Minibinder changes against a DUF882 domain-containing protein

The surface covered by the binder took in the target's N-terminal loops, a short strand and the neighbouring helices. The target was a DUF882 domain-containing protein from a Candidatus Aminicenantes bacterium, and the minibinder had 63 residues. All structures and effects on binding were computed, not measured, with each outcome reflecting how a model rated the interface.

Target sequence: MINDIKVSRNFKLYELESPDTHEVKIDKRMLSIIQTIRDYFQKPVIITSGYRTKEHNRAVGGVDNSYHTQGKAVDFFIKGIKPKELLRVSEYCGATGLGFYRGRHFIHIDIGKRRSWVKG

Starting binder: MNVLSFSELKEAAIKQAERILREEQKKSKKPLRFEIRFVLEGNVLSIFIRLISAEEFERERKR

Structure prediction before any mutation:
Amino acid sequence: MINDIKVSRNFKLYELESPDTHEVKIDKRMLSIIQTIRDYFQKPVIITSGYRTKEHNRAVGGVDNSYHTQGKAVDFFIKGIKPKELLRVSEYCGATGLGFYRGRHFIHIDIGKRRSWVKG
Amino acid sequence: MNVLSFSELKEAAIKQAERILREEQKKSKKPLRFEIRFVLEGNVLSIFIRLISAEEFERERKR
């Protein structure tokens, strides 16, 4: 696996790639935030979406100019940690965009405009 | 260590690409090379790594 490369203490490049092309864009601040969240919980962070190409973003129903297409967003979960707690700690660690969709097992965080949502 | 520097990540990516190239070269009758692109713009790192044939590599160098 070509992207089996450490980018931080607990994260590898392949966890952040767009699955269509294996390209990665990642803002260092976003990577630092997710590593800090990992340090807080002391449990594996499962990234469900990192960078998205514009094509992949459209294919999965993302909004145009999503922070995922800029390498500034991560969707993730931690087994056994409720979404409400993930959101709280993520904000503490520096995330400014915070989202959750009821019926899904992961949350969205980004470093864009300060905003939050719960839908569903 | 929180996040690797751009230089450290570049070195790690080259090492990984060389490792993968050696492995895949054993399986291929064609000579292989790797292509790596790194761009740092502000805080955002863009990276792409792939394995290609030597013929394709030379065609792209001439463009």
């Amino acid at each position: 696996m070509i992207n089996d490369i450490k980018v931080s203490r607990n994260f590898k490049l392949y966890e952040l790639e767009s699955p269509d092309t294996h390209e990665v864009k990642i803002d260092k601040r976003m990577l630092s935030i997710i590593q800090t969240i990992r340090d807080y919980f002391q449990k594996p962070v499962i990234i469900t979406s990192g960078y998205r190409t514009k094509e992949h973003n459209r294919a999965v129903g993302g909004v145009d100019n999503s922070y995922h297409t800029q390498g500034k967003a991560v969707d993730f979960f931690i087994k056994g940690i409720k979404p409400k707690e993930l959101l709280r700690v993520s904000e503490y660690c520096g995330a400014t965009g915070l989202g959750f969709y009821r019926g899904r097992h992961f949350i969205h965080i980004d470093i864009g405009k300060r905003r939050s949502w719960v839908k569903g | 260590m929180n996040v690797l520097s751009f230089s450290e990540l570049k070195e790690a990516a080259i090492k990984q690409a060389e490792r993968i190239l050696r492995e895949e070269q054993k399986k291929s009758k064609k000579p292989l090379r790797f292509e790596i692109r790194f761009v740092l713009e502000g805080n955002v790192l863009s990276i792409f790594i792939r394995l290609i044939s030597a013929e394709e590599f030379e065609r792209e160098r001439k463009r």

Each trial was built on, and compared with, the best design so far, called the template. Changes always refer to the binder.

Trial 1. A13F lowered the predicted affinity. In the first helix, Ala13 had only grazed target Ile5, whereas the phenylalanine packed against target Ile5 and Leu13. However, binder Leu4 lost its backbone hydrogen bond and packing with target Val7, suggesting that the ring disturbed a more useful contact.

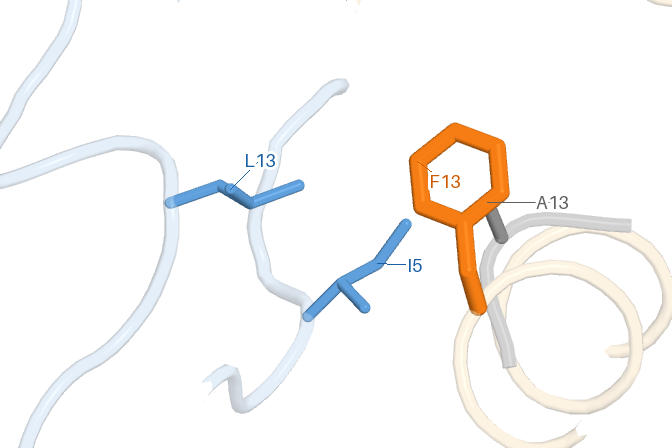
A13F beside target Ile5 and Leu13, with the old side chain gray, the new one orange and target residues blue. Throughout, dashed lines are the polar contacts of just the one model drawn; the description keeps to bonds found in a majority of the models.

Trial 2. M1Q was superior by the score and became the template. Binder Met1, in the N-terminal loop, had hydrogen-bonded to target Arg9 through its backbone, while glutamine only brushed that residue. The contacts did not explain the gain.

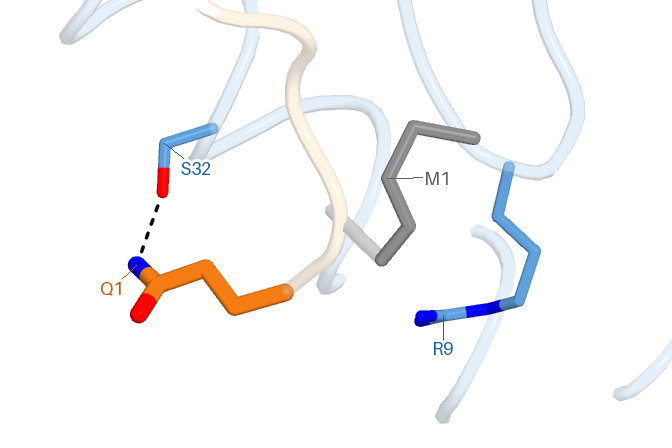
M1Q near target Arg9 and Ser32, with the old binder laid onto the new pose.

Trial 3. With A12M, the design was expected to be a weaker binder. Helical Ala12 had lightly touched target Ile5, and methionine lay against target Lys6 instead. A long side chain may have fitted poorly beside this loop.

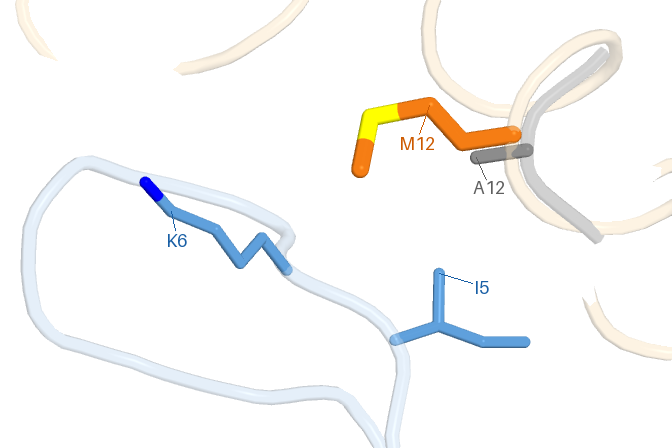
A12M with target Ile5 and Lys6.

Trial 4. Q1M, L4I, I20V and L45I together raised the predicted affinity, and all were carried forward. Binder Ile4 kept the packing and backbone bond to target Val7 but left Lys6, and helical Val20 still covered target Ile2. In the second strand, Ile45 retained the backbone bond to target Ile26 and added packing on Lys28, while binder Ile47 gained packing on target Val24. Met1 made only glancing contacts, and binder Asn2 and Leu9 lost contacts with target Arg9 and Val7, respectively. Beta-branched residues favor extended backbones, which may have helped at 4 and 45, but no change could take sole credit.

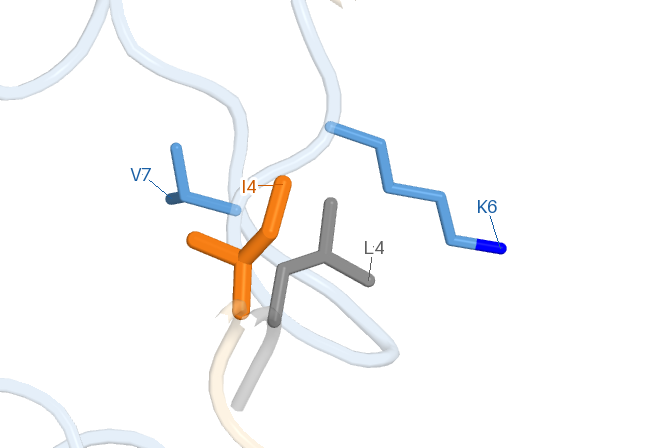
L4I with target Lys6 and Val7.

Trial 5. I4G was inferior by the score. Isoleucine had both packed on and hydrogen-bonded to target Val7, but glycine held no steady contact. Binder Val3 also lost its packing on target Ser32. Removing the side chain probably loosened the whole loop.

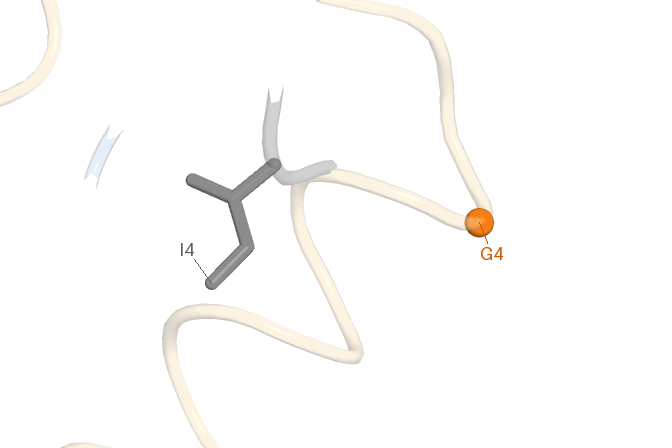
I4G, with the old binder laid onto the new pose and no target residue near enough to draw.

Trial 6. Predicted affinity fell sharply with V3L, N43W, S46D and I49W. Binder Leu3 added target Ser8 to its contacts, and both tryptophans kept their predecessors' partners. Asp46, replacing a barely engaged serine, packed on target Lys25 but sat close to Glu23. Repulsion between the acids was a plausible cause, as was the added bulk.

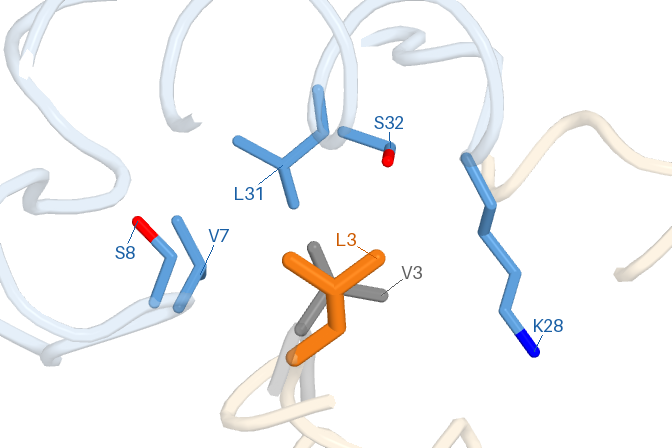
V3L with target Val7, Ser8, Lys28, Leu31 and Ser32.

Trial 7. M1Q, on the newer template, left predicted affinity about level and was not kept. A hydrogen bond to target Ser32 replaced methionine's faint contacts with Arg9, Gln35 and Asp39. This suggested that the gain in trial 4 came from the other three changes.

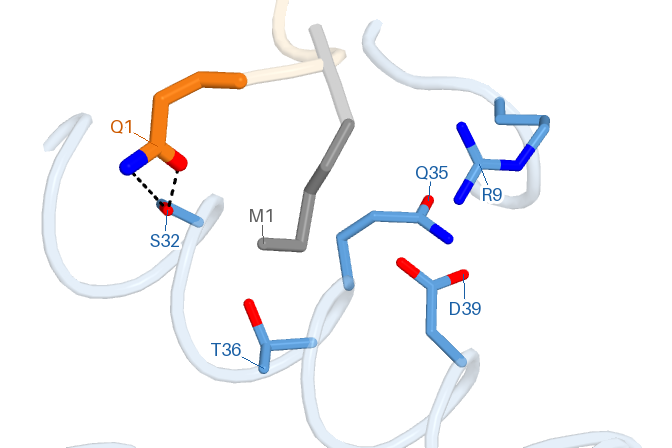
M1Q near target Arg9, Ser32, Gln35 and Asp39.

Trial 8. The combination of M1I, V3D, A12R and I49L was expected to bind more weakly. Binder Arg12 hydrogen-bonded to the backbone of target Lys6, and Leu49 stayed on target Ile2. But Ile1 and Asp3 held no steady contact, and Ile4 lost its backbone bond to target Val7. Aspartate was probably a poor substitute for the valine that had covered target Leu31 and Ser32, although it was not tested alone.

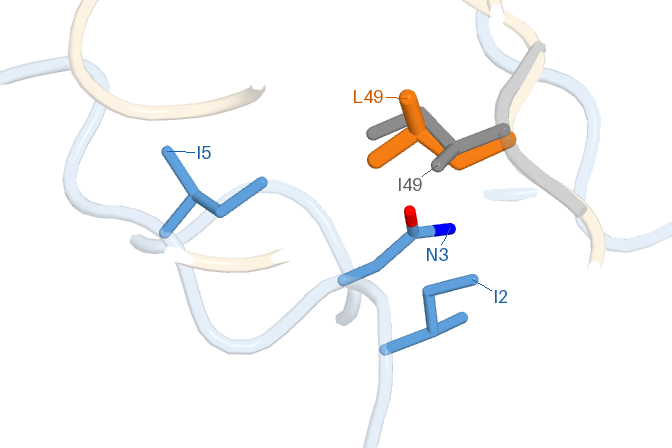
I49L with target Ile2, Asn3 and Ile5.

Trial 9. A12T, V44F, I45K and I49L proved far inferior by the score. The complex could not be modelled with confidence, so the new contacts were unknown. Binder Val44 had rested on target Asp27 and Ile45 on target Lys28. A lysine beside that lysine might have been repelled, but this remained conjecture.

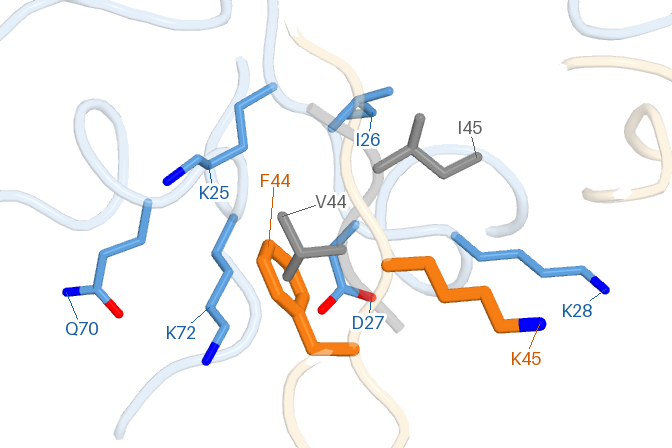
V44F and I45K with target Lys25, Ile26, Asp27 and Lys28.

Trial 10. M1L, N43Q, V44L and S46W gave a lower predicted affinity. The partners of positions 1 and 43 were unchanged. Binder Leu44 spread from target Asp27 onto Lys25 and Ile26, and Trp46 packed on target Glu23 and Lys25, hydrogen-bonding to the former. These richer contacts left the loss unexplained.

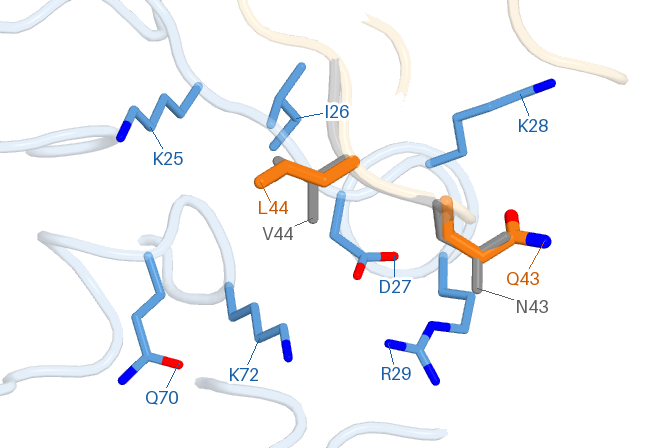
V44L and N43Q with target Lys25, Ile26, Asp27, Lys28 and Arg29.

Trial 11. A design carrying M1F, I4F, A12M and I45T was expected to be a weaker binder. Its Phe4 kept the backbone bond and spread across target Lys6, Val7 and Ser8, while Phe1 and Met12 only skimmed the surface. Binder Thr45 no longer packed on target Lys28, nor Ile47 on target Val24. Given trial 3, A12M was a reasonable suspect.

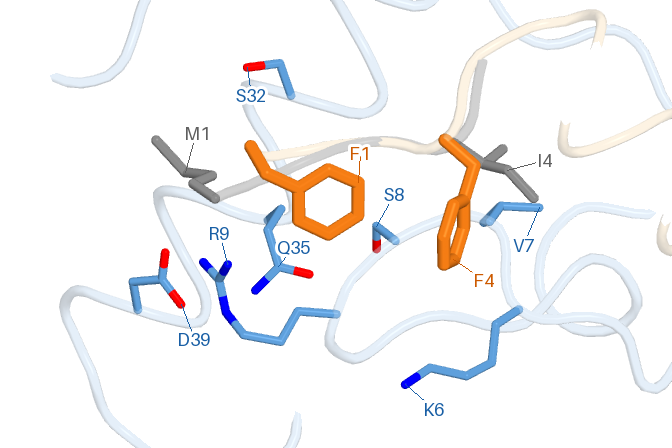
I4F and M1F with target Lys6, Val7, Ser8 and Arg9.

Trial 12. V3I was about equal by the score, so the template stood. Both side chains lay against target Leu31 and Ser32, and the extra carbon found no new partner.

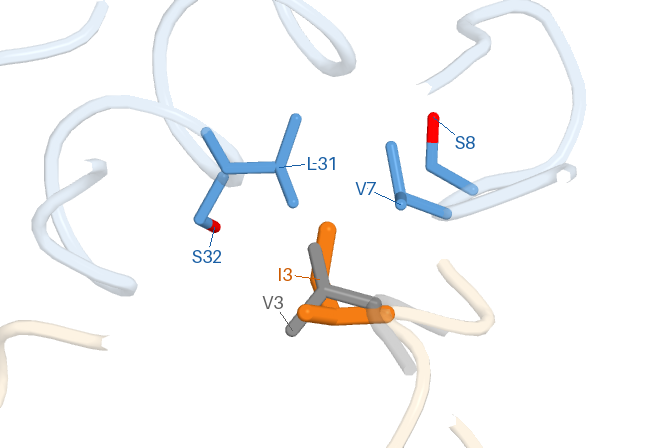
V3I with target Val7, Ser8, Leu31 and Ser32.

Trial 13. V3H, A17F, N43D and I47N brought a large drop in predicted affinity. Binder His3 additionally reached target Lys28, Phe17 pressed more closely on target Ile2 than alanine had, and Asp43 formed a salt bridge with target Arg29 while lying near Asp27. Asn47 kept the backbone bond to target Val24 and hydrogen-bonded to target Asn3, but it placed a polar amide against target Leu13. Burying that amide may have been costly, though the other changes could have contributed.

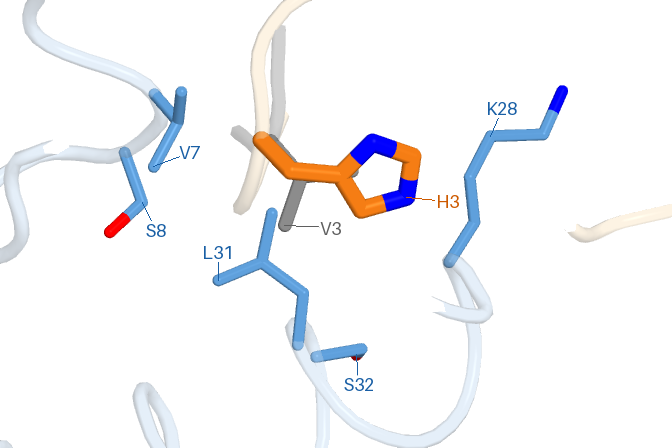
V3H with target Lys28, Leu31 and Ser32.

Trial 14. I47V made no real difference to predicted affinity and was not adopted. Valine gave up the packing on target Val24 but kept its backbone bond there and its contact with Leu13. A smaller hydrophobic side chain apparently sufficed.

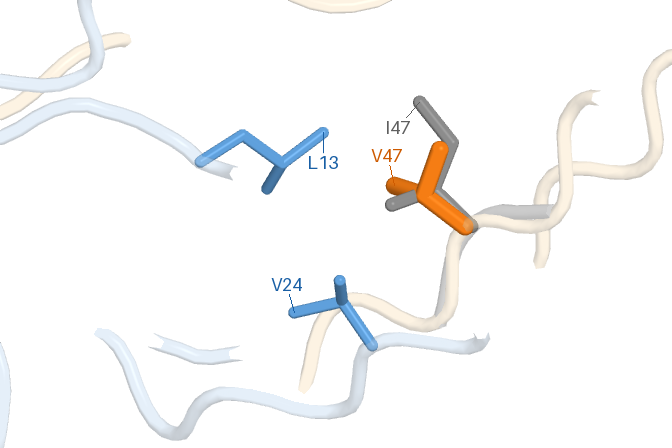
I47V with target Leu13 and Val24.

Trial 15. With N43D alone, the design was expected to bind about as well as the template, which stayed. Like asparagine, this loop aspartate bonded to the backbone of target Lys28 and packed on Arg29. Its new salt bridge to Arg29 may have been offset by repulsion from target Asp27. N43D was therefore unlikely to explain trial 13 by itself.

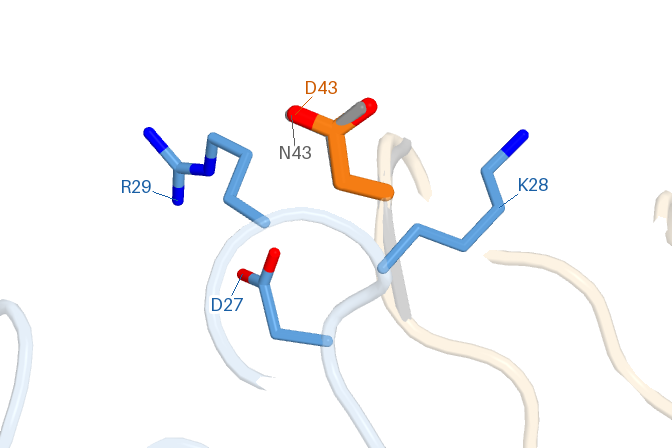
N43D with target Asp27, Lys28 and Arg29.

Trial 16. M1K roughly tied with the template by the score and was set aside. Lysine traded methionine's faint contacts for a light touch on target Ser32, consistent with a loosely held terminus.

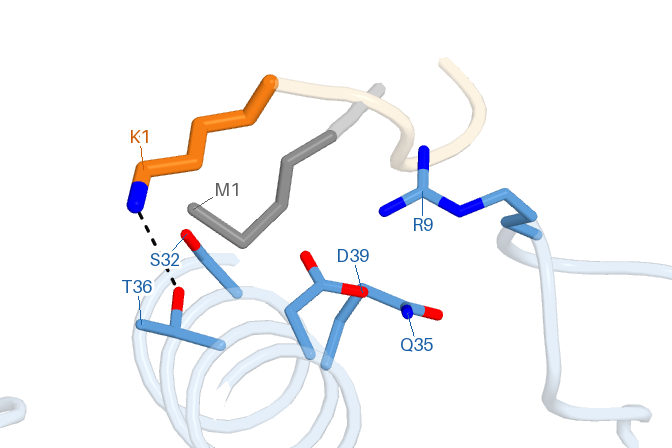
M1K near target Arg9, Ser32, Gln35 and Asp39.

Trial 17. Predicted affinity hardly moved with I45T, and the template was retained. Threonine, also beta-branched, preserved the backbone bond to target Ile26. It lost the packing on target Lys28, which binder Asn43 picked up, so the backbone pairing appeared to matter more.

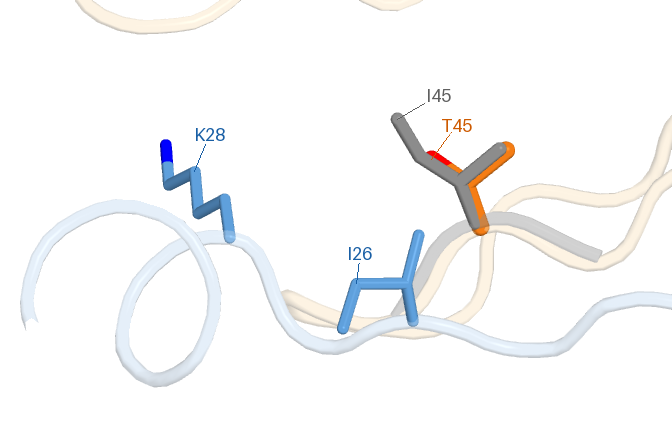
I45T with target Ile26 and Lys28.

The best design came from trial 4 and differed from the start by L4I, I20V and L45I. It had a confidently modelled interface and was expected to be a much stronger binder than the starting design.

Final binder: MNVISFSELKEAAIKQAERVLREEQKKSKKPLRFEIRFVLEGNVISIFIRLISAEEFERERKR

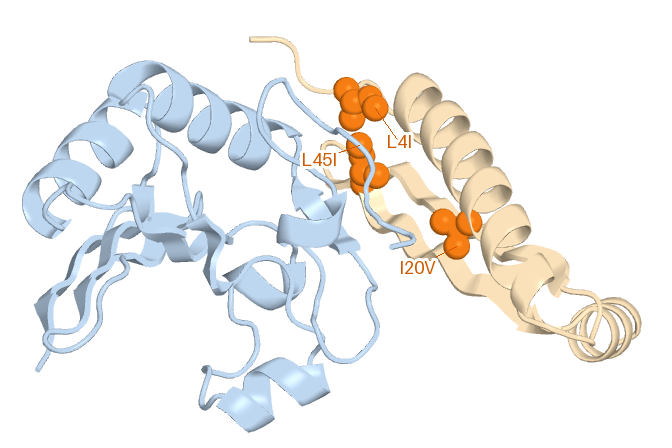
The final complex, with the target pale blue, the binder pale orange and side chains that differ from the start as orange spheres.

The predictions favored a binder that paired its backbone with the target's, joining binder positions 43, 45 and 47 to target Lys28, Ile26 and Val24, and position 4 to target Val7. Compact, beta-branched side chains suited most of this framework: isoleucine at 4, isoleucine or threonine at 45, and isoleucine or valine at 47 against target Leu13. Valine or isoleucine at 3 covered target Leu31 and Ser32.

Around that core, binder Val20 and Ile49 met target Ile2, Val44 and Phe48 lay on target Asp27 and Glu23, and Gln16 contacted target Ile5 and the backbone of Met1. Binder position 1 tolerated methionine, glutamine or lysine, and 43 accepted asparagine or aspartate.

The predictions argued against glycine at 4 and against replacing the alanines at 12 and 13 with bulky residues. Less certainly, since they appeared only in combinations, they disfavored acids at 3 and 46, lysine at 45, asparagine at 47 and large side chains along the second strand.